Mutating a nanobody against Peptidase E, step by step

The surface of Peptidase E covered by this nanobody has two main parts. One is an arginine-rich stretch of helix and loop, with a second helix nearby. The other is a short strand and its flanking loops near the C-terminus.

Target sequence: MTAQAPTILATCGGLVPGEWSESRYGPLLVEALRLARVPATRRPRVLHVNTAGGDQRSLEGQELEAARIAGADAEHLRFFPHPNAPSLEAAVAGADVVWVSGGSVVNLLAVWRTHGFDSVLRDAWRRGVVLAGGSAGGLCWHTGGVTTSFGPTALAVADGLGLVPGSLAVHYDSDASRRPAYEAAVAGGLLAPGLALDEGTGVVYRDDGDGPVLVDIITERADGRVHRVEPGGSTPLDARLLPGISPTSDS

Starting nanobody sequence: DVQLVESGGGLVQPGGSLRLSCAASGFTFSDYNMGWFRQAPGKEREFIGALSSNGALTYYAVSEKGRFTISRDNSKNTLYLQMNSLRPEDTAVYYCAADSYAVPGTRAEDYDYWGQGTLVTVSS

Structure prediction before any mutation:
Amino acid sequence: MTAQAPTILATCGGLVPGEWSESRYGPLLVEALRLARVPATRRPRVLHVNTAGGDQRSLEGQELEAARIAGADAEHLRFFPHPNAPSLEAAVAGADVVWVSGGSVVNLLAVWRTHGFDSVLRDAWRRGVVLAGGSAGGLCWHTGGVTTSFGPTALAVADGLGLVPGSLAVHYDSDASRRPAYEAAVAGGLLAPGLALDEGTGVVYRDDGDGPVLVDIITERADGRVHRVEPGGSTPLDARLLPGISPTSDS
Amino acid sequence: DVQLVESGGGLVQPGGSLRLSCAASGFTFSDYNMGWFRQAPGKEREFIGALSSNGALTYYAVSEKGRFTISRDNSKNTLYLQMNSLRPEDTAVYYCAADSYAVPGTRAEDYDYWGQGTLVTVSS
Repeated sequence: MTAQAPTILATCGGLVPGEWSESRYGPLLVEALRLARVPATRRPRVLHVNTAGGDQRSLEGQELEAARIAGADAEHLRFFPHPNAPSLEAAVAGADVVWVSGGSVVNLLAVWRTHGFDSVLRDAWRRGVVLAGGSAGGLCWHTGGVTTSFGPTALAVADGLGLVPGSLAVHYDSDASRRPAYEAAVAGGLLAPGLALDEGTGVVYRDDGDGPVLVDIITERADGRVHRVEPGGSTPLDARLLPGISPTSDS
Repeated sequence: DVQLVESGGGLVQPGGSLRLSCAASGFTFSDYNMGWFRQAPGKEREFIGALSSNGALTYYAVSEKGRFTISRDNSKNTLYLQMNSLRPEDTAVYYCAADSYAVPGTRAEDYDYWGQGTLVTVSS
């Protein structure tokens, strides 16, 4: 199994608290590794991209420790103060999964477009690198969504990467400004119809030749919901509860 | 030919324990993730848990954490399921399965090879 269809996993998840460690990979991040279909004879390679938060080194430390616990090899691609790799294409081509952390989706997109990283990611995705992320890192793959990139009250943005043809809202059950902003933007036509993710949920898109379509709705929380949001209203969708994970270093 | 053979099923009273085995042949056991599923009459196959080939990850159904333990012995090409505190709703045919990916599958369609199953009946 060496080839797969282009896949995107958008979530409101990622790292979770570890037992002895500050962090470990949560079920949604581990699902990104599973979707990459890495042969059992080698370790999954994760390229962590933390542009949305400004390439924060403390998060890199957490991600390196979490990857070790999960049996994965983690690397980081930074843009501040300049790219830490001579070839963005080579950095991404070597990865099984690109995992994008949250923060400011607007800042992330501005930095990525300045360096042409958006094009690099699209090409890698078409070649079978799994694109994934949490919060802003899930939203960025869509045509738009609602964001607190400009301040604490969520606002709509419509200039996402558009690999997925719909829009996305995140933090839907934990940030009270998200739902009214998103429903209004979809009802008013500023954003395409899309999905809204509660904390701990995710959605999988796959392109089997006719463009990306929603193929799975997953959650690490039994009470987590994903909502379909259309101009006429919103509808909760059933989500498959992911199994718990016991890292070998904690057992 | 790849073969997975479950054994150790039988009748057990509620609150009891049972250990299932899955003997594997026809492939390099240490290169495969191994999982356990079960199927009660009239129901779909249900994921119980899995172990990665490299030992880095153990997946488990949230509802079964603490009662069921999955282990493997690569020197014997054998997967085990230890079941404790058994209840009548644990009555099912139990299947082992194998896949060749680094991260174990969590759904039946993720697995390449299957055993024929062993019946566990929990009844007073």

Residues are numbered sequentially along each chain, without an antibody numbering scheme. At the start, the binder's CDR3 lies against target residues Leu33 to Pro44 and also reaches Arg240 and Pro243. CDR2 and the adjoining framework form backbone hydrogen bonds with the target strand, which runs from Gly244 to Pro247.

All structures and binding changes described here are computed predictions rather than experimental observations. Each step mutates the template, meaning the best design so far, and is judged against it.

1. With S100G, the binder is predicted to hold the target about as firmly. Ser100 in CDR3 makes a backbone-to-backbone hydrogen bond with target Ala40, and glycine keeps it, which suggests that the serine side chain adds little. A hydrogen bond from binder Gly55 to target Thr248 disappears without evident cost. The template is unchanged.

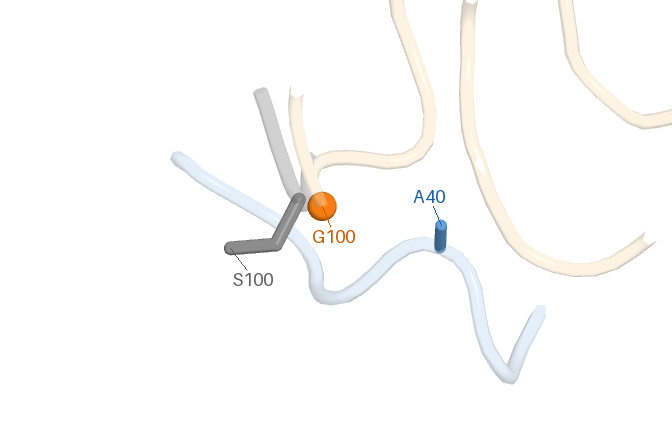
S100G beside target Ala40, with the old side chain in gray, the new residue in orange and the target in blue. Here and below, any dashes link polar atoms that lie close in one sampled model; the description keeps to bonds found in a majority of the models.

2. D110Y is expected to weaken binding. Asp110 in CDR3 forms a salt bridge with target Arg34, whereas tyrosine rests against Arg34 and Arg37 without balancing their charge. CDR2 also gains contacts with target Thr248 while losing others with Val30, Ala70 and Pro243. The missing negative charge is a plausible cause, though those shifts may contribute. Asp110 stays.

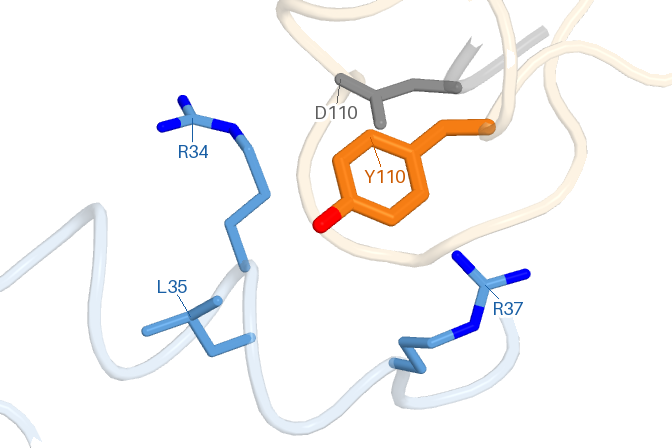
D110Y with target Arg34, Leu35 and Arg37.

3. The predicted affinity conferred by T106E roughly equals that of the template. Thr106 in CDR3 hydrogen-bonds to target Arg240 and lies against Pro243. Glutamate keeps the proline contact and forms a salt bridge with the arginine, while binder Asp31 meets target Thr41. The new charge pair may only repay the cost of shedding water and ordering a longer side chain. The mutation is not kept.

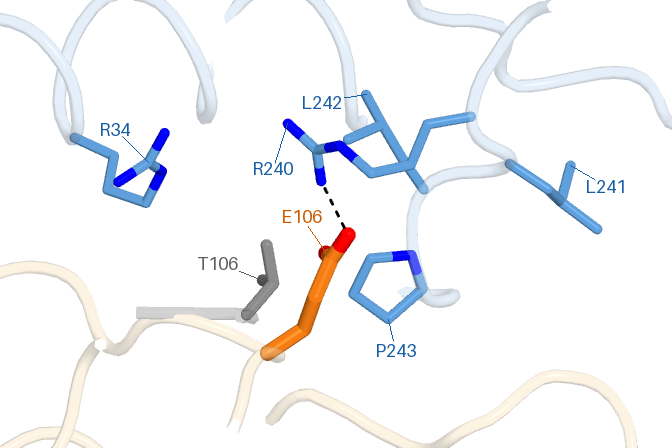
T106E with target Arg34 and Arg240 to Pro243.

4. Relative to the template, A102G with T106Q seems to disfavor complex formation in the model. Ala102 in CDR3 nestles against target Val38 and Pro44. Glycine preserves its backbone hydrogen bond to Val38 but gives up that packing. Binder Gln106 retains threonine's contacts, adding packing against target Arg240 and a hydrogen bond to the Leu241 backbone. Losing the alanine methyl group is a reasonable explanation, but neither mutation is tested alone. Both are set aside.

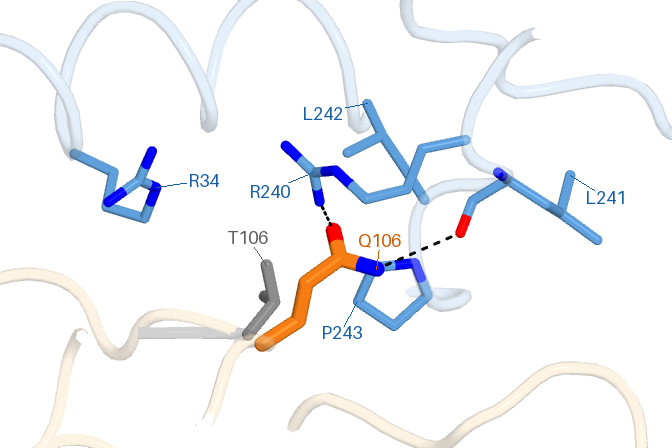
T106Q with target Arg34 and Arg240 to Pro243.

5. The T58A variant's engagement with the target is predicted to intensify. This CDR2 position pairs with target Ser246 through a backbone hydrogen bond, whether it holds threonine or alanine. The only other difference is that binder Tyr59 loses contact with target Val30, so the contacts do not explain the gain. T58A enters the template.

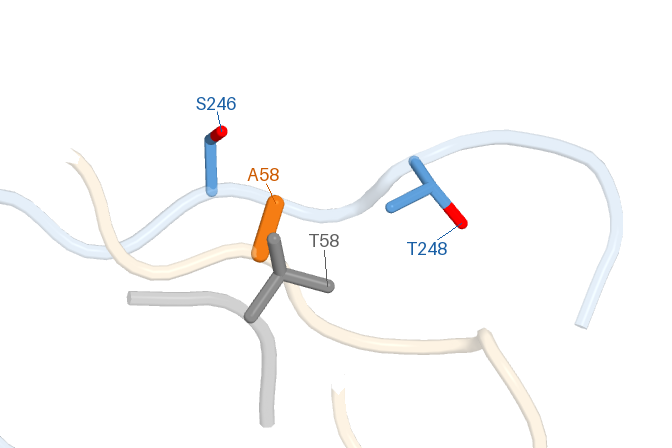
T58A with target Ser246 and Thr248.

6. For G105Q, the prediction is essentially no change from the template. Gly105 in CDR3 only grazes target Arg34, while glutamine settles against it. Binder Asp110 gains a salt bridge with target Arg37, but binder Thr106 loses its hydrogen bond to target Arg240. These changes may cancel out, and the template stays as it is.

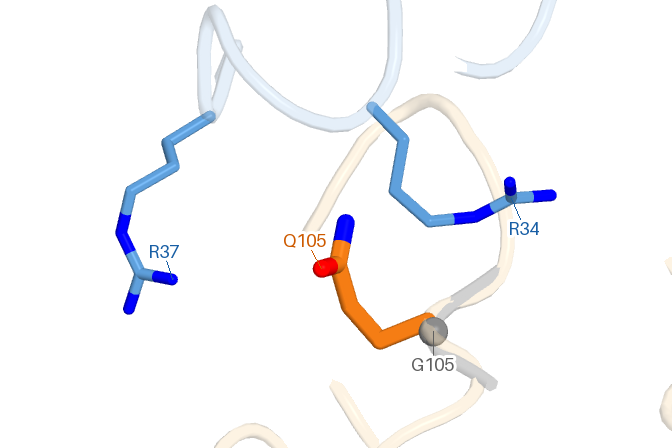
G105Q with target Arg34 and Arg37.

7. With A56T and A102M, the binder is predicted to hold the target less firmly. In CDR2, Thr56 keeps alanine's backbone hydrogen bonds to target Thr248. In CDR3, Met102 retains the contacts with target Val38 and Pro44 and extends to Ala40 and Gly71. More contact need not mean a better fit: methionine may crowd a space suited to alanine, although Thr56 could also be responsible. Neither is carried forward.

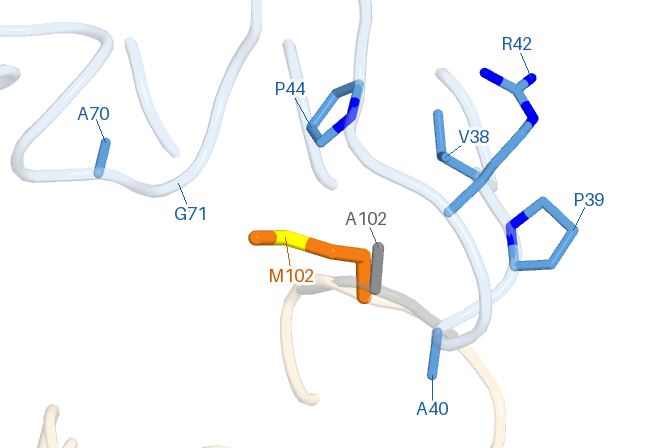
A102M among target Val38, Ala40, Pro44, Gly71 and their neighbors.

8. Y101L is expected to leave binding about as it is. Tyr101 in CDR3 lies along target Arg37 and hydrogen-bonds to it. Leucine keeps only the packing, which suggests that covering the arginine's long side chain matters more than the hydrogen bond. The template retains tyrosine.

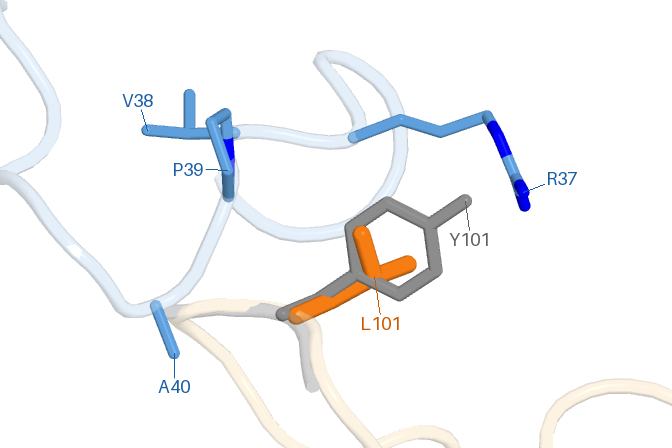
Y101L with target Arg37 to Ala40.

9. The computed affinity conferred by G55T exceeds that of the template. Gly55 in CDR2 makes a backbone hydrogen bond to target Thr248. Threonine lacks that bond in this model and just brushes target Ile69, Ala70 and Gly71, while binder Leu57 gains contact with target Ile245. The benefit may come from how the loop sits, more than from threonine's own contacts. G55T joins T58A in the template.

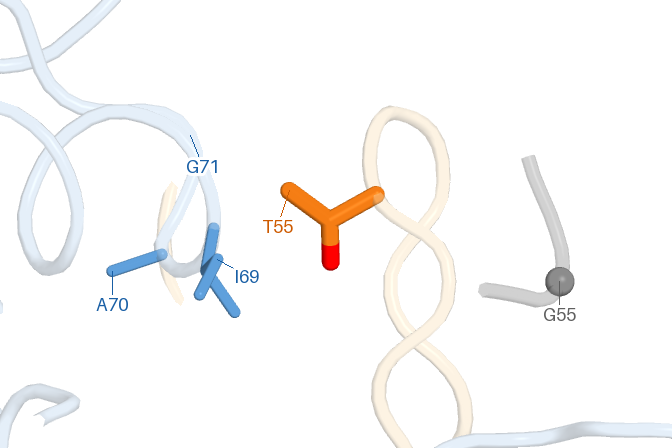
G55T near target Ile69, Ala70 and Gly71, with the old binder laid onto the new pose.

10. Relative to the template, A102L is predicted to strongly disfavor complex formation. Binder Ala102 fits against target Val38 and Pro44, but the leucine variant cannot be placed reliably on the target, so its contacts are unknown. A bulky, branched side chain probably does not fit where the two backbones come so close. That reading also agrees with the glycine and methionine variants, if alanine just fills the space. Ala102 stays.

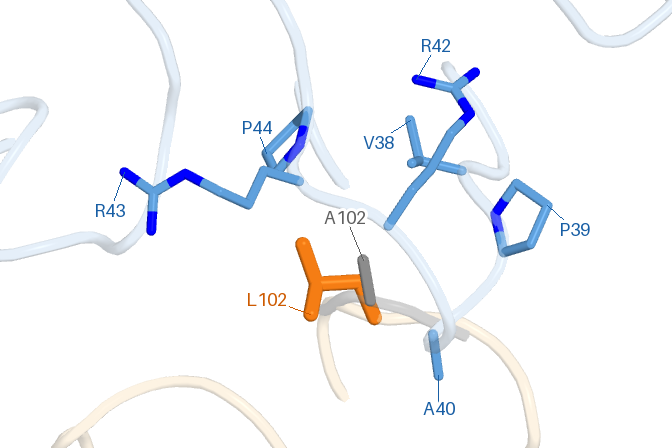
A102L with target Val38 to Pro44.

11. The T55I variant's modelled engagement with the target fades. Binder Thr55 lightly touches target Ile69 to Gly71, whereas isoleucine finds no consistent partner. Both side chains branch at the beta carbon, so branching alone seems insufficient. Threonine's smaller size or its hydroxyl group may suit this loop better, and it remains in the template.

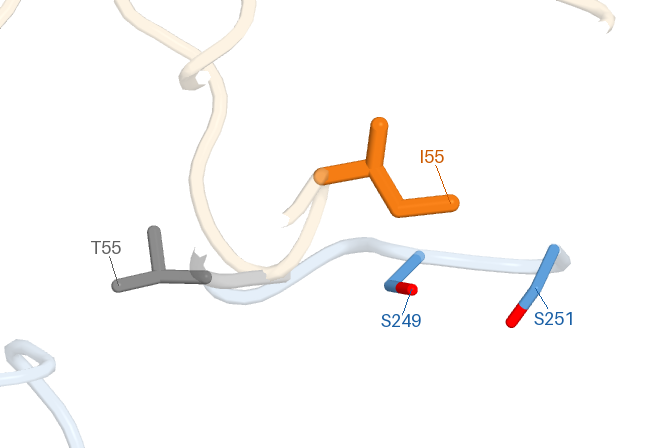
T55I with target Ser249 and Ser251, with the old binder superimposed on the new pose.

12. For L57F with S100I, the prediction is a large regression from the template. Leu57 in CDR2 bridges target Ile69, Ala70 and Ile245. Phenylalanine keeps Ile69 and Ile245 but trades Ala70 for Ser246 and Pro247 on the target strand. Binder Ile100 preserves the backbone bond to target Ala40. Either larger side chain could strain the fit, but their effects cannot be separated. Both are dropped.

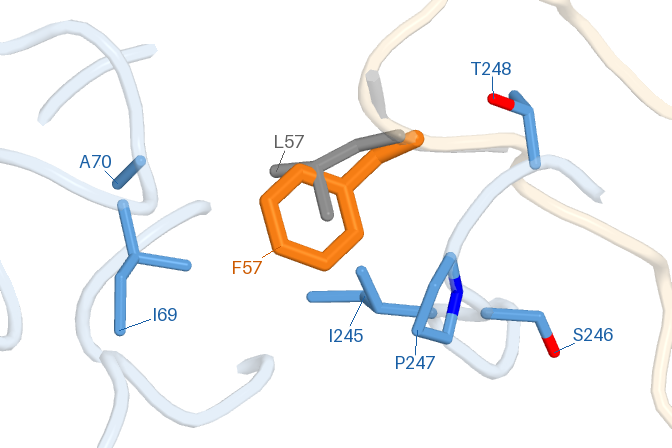
L57F with target Ile69, Ala70 and Ile245 to Thr248.

13. With N33A and G105A, the binder is predicted to hold the target more firmly. Asn33 in CDR1 has no stable target contact, and alanine only skims target Ala40. Binder Ala105, like glycine, scarcely reaches target Arg34. The larger changes lie elsewhere: binder Asp31 meets target Thr41, and binder Ser53 packs against target Ala40 and hydrogen-bonds to its backbone. Meanwhile, binder Pro104 and Thr106 lose contacts with target Arg34, and Thr106 loses its hydrogen bond to target Arg240. The loops may settle more favorably around Ala40, but neither mutation can be credited alone. Both enter the template.

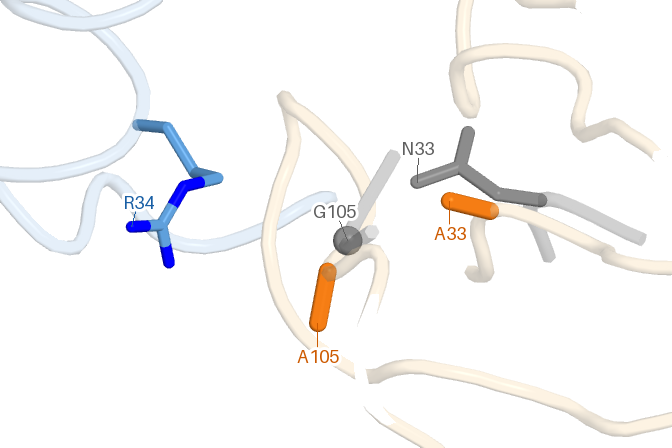
G105A and N33A, with target Arg34.

14. Y101G is expected to weaken binding. Glycine removes both the packing and the hydrogen bond between binder Tyr101 and target Arg37, leaving only faint contact with target Val38 to Ala40. Binder Pro104 and Thr106 regain their hydrogen bonds, while binder Ala56 loses contact with target Ala70. Since leucine is tolerated here, the likely cost is lost side-chain packing, perhaps along with a looser loop. Tyr101 stays.

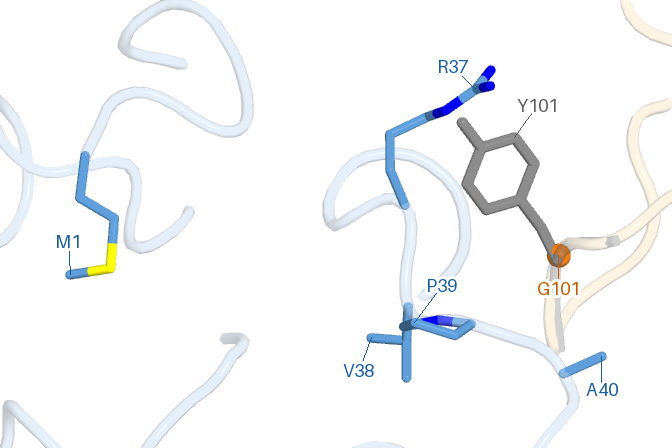
Y101G with target Met1 and Arg37 to Ala40.

The best design of the series is the template from step 13, carrying N33A, G55T, T58A and G105A. It ranks far above the start in predicted binding, and its interface is modelled with confidence.

Final sequence: DVQLVESGGGLVQPGGSLRLSCAASGFTFSDYAMGWFRQAPGKEREFIGALSSNTALAYYAVSEKGRFTISRDNSKNTLYLQMNSLRPEDTAVYYCAADSYAVPATRAEDYDYWGQGTLVTVSS

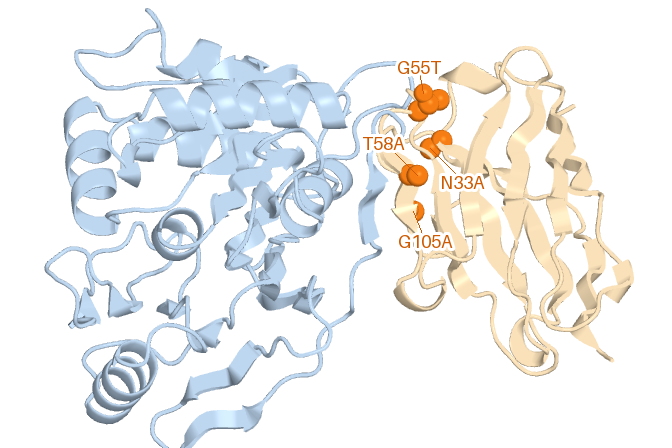
The whole final complex, with the target in pale blue, the binder in pale orange and the side chains that differ from the start as orange spheres.

Against this target, the predictions favor a binder anchored by two sets of backbone hydrogen bonds. Binder Ala56, Ala58 and Tyr60 pair with target Thr248, Ser246 and Gly244, while binder Ser100 and Ala102 pair with target Ala40 and Val38. Nonpolar packing surrounds these bonds, with binder Phe47, Leu57 and Tyr59 along the target's Pro243 to Pro247 segment, and binder Val103 against target Leu33 and Arg34.

Among the binder side chains tried, the models prefer alanine at 102, a residue at 101 large enough to cover target Arg37, and aspartate at 110 near the target's arginines, although its salt bridge is not evident in the final model. They also favor threonine at 55, alanine at 58, and alanines at 33 and 105 taken together. They disfavor leucine at 102, glycine at 101, tyrosine at 110 and isoleucine at 55. Paired mutations add less certain warnings against glycine or methionine at 102 and against extra bulk at 57 and 100 together. Overall, the predictions favor side chains that fit around the backbone pairing over those that simply add contacts.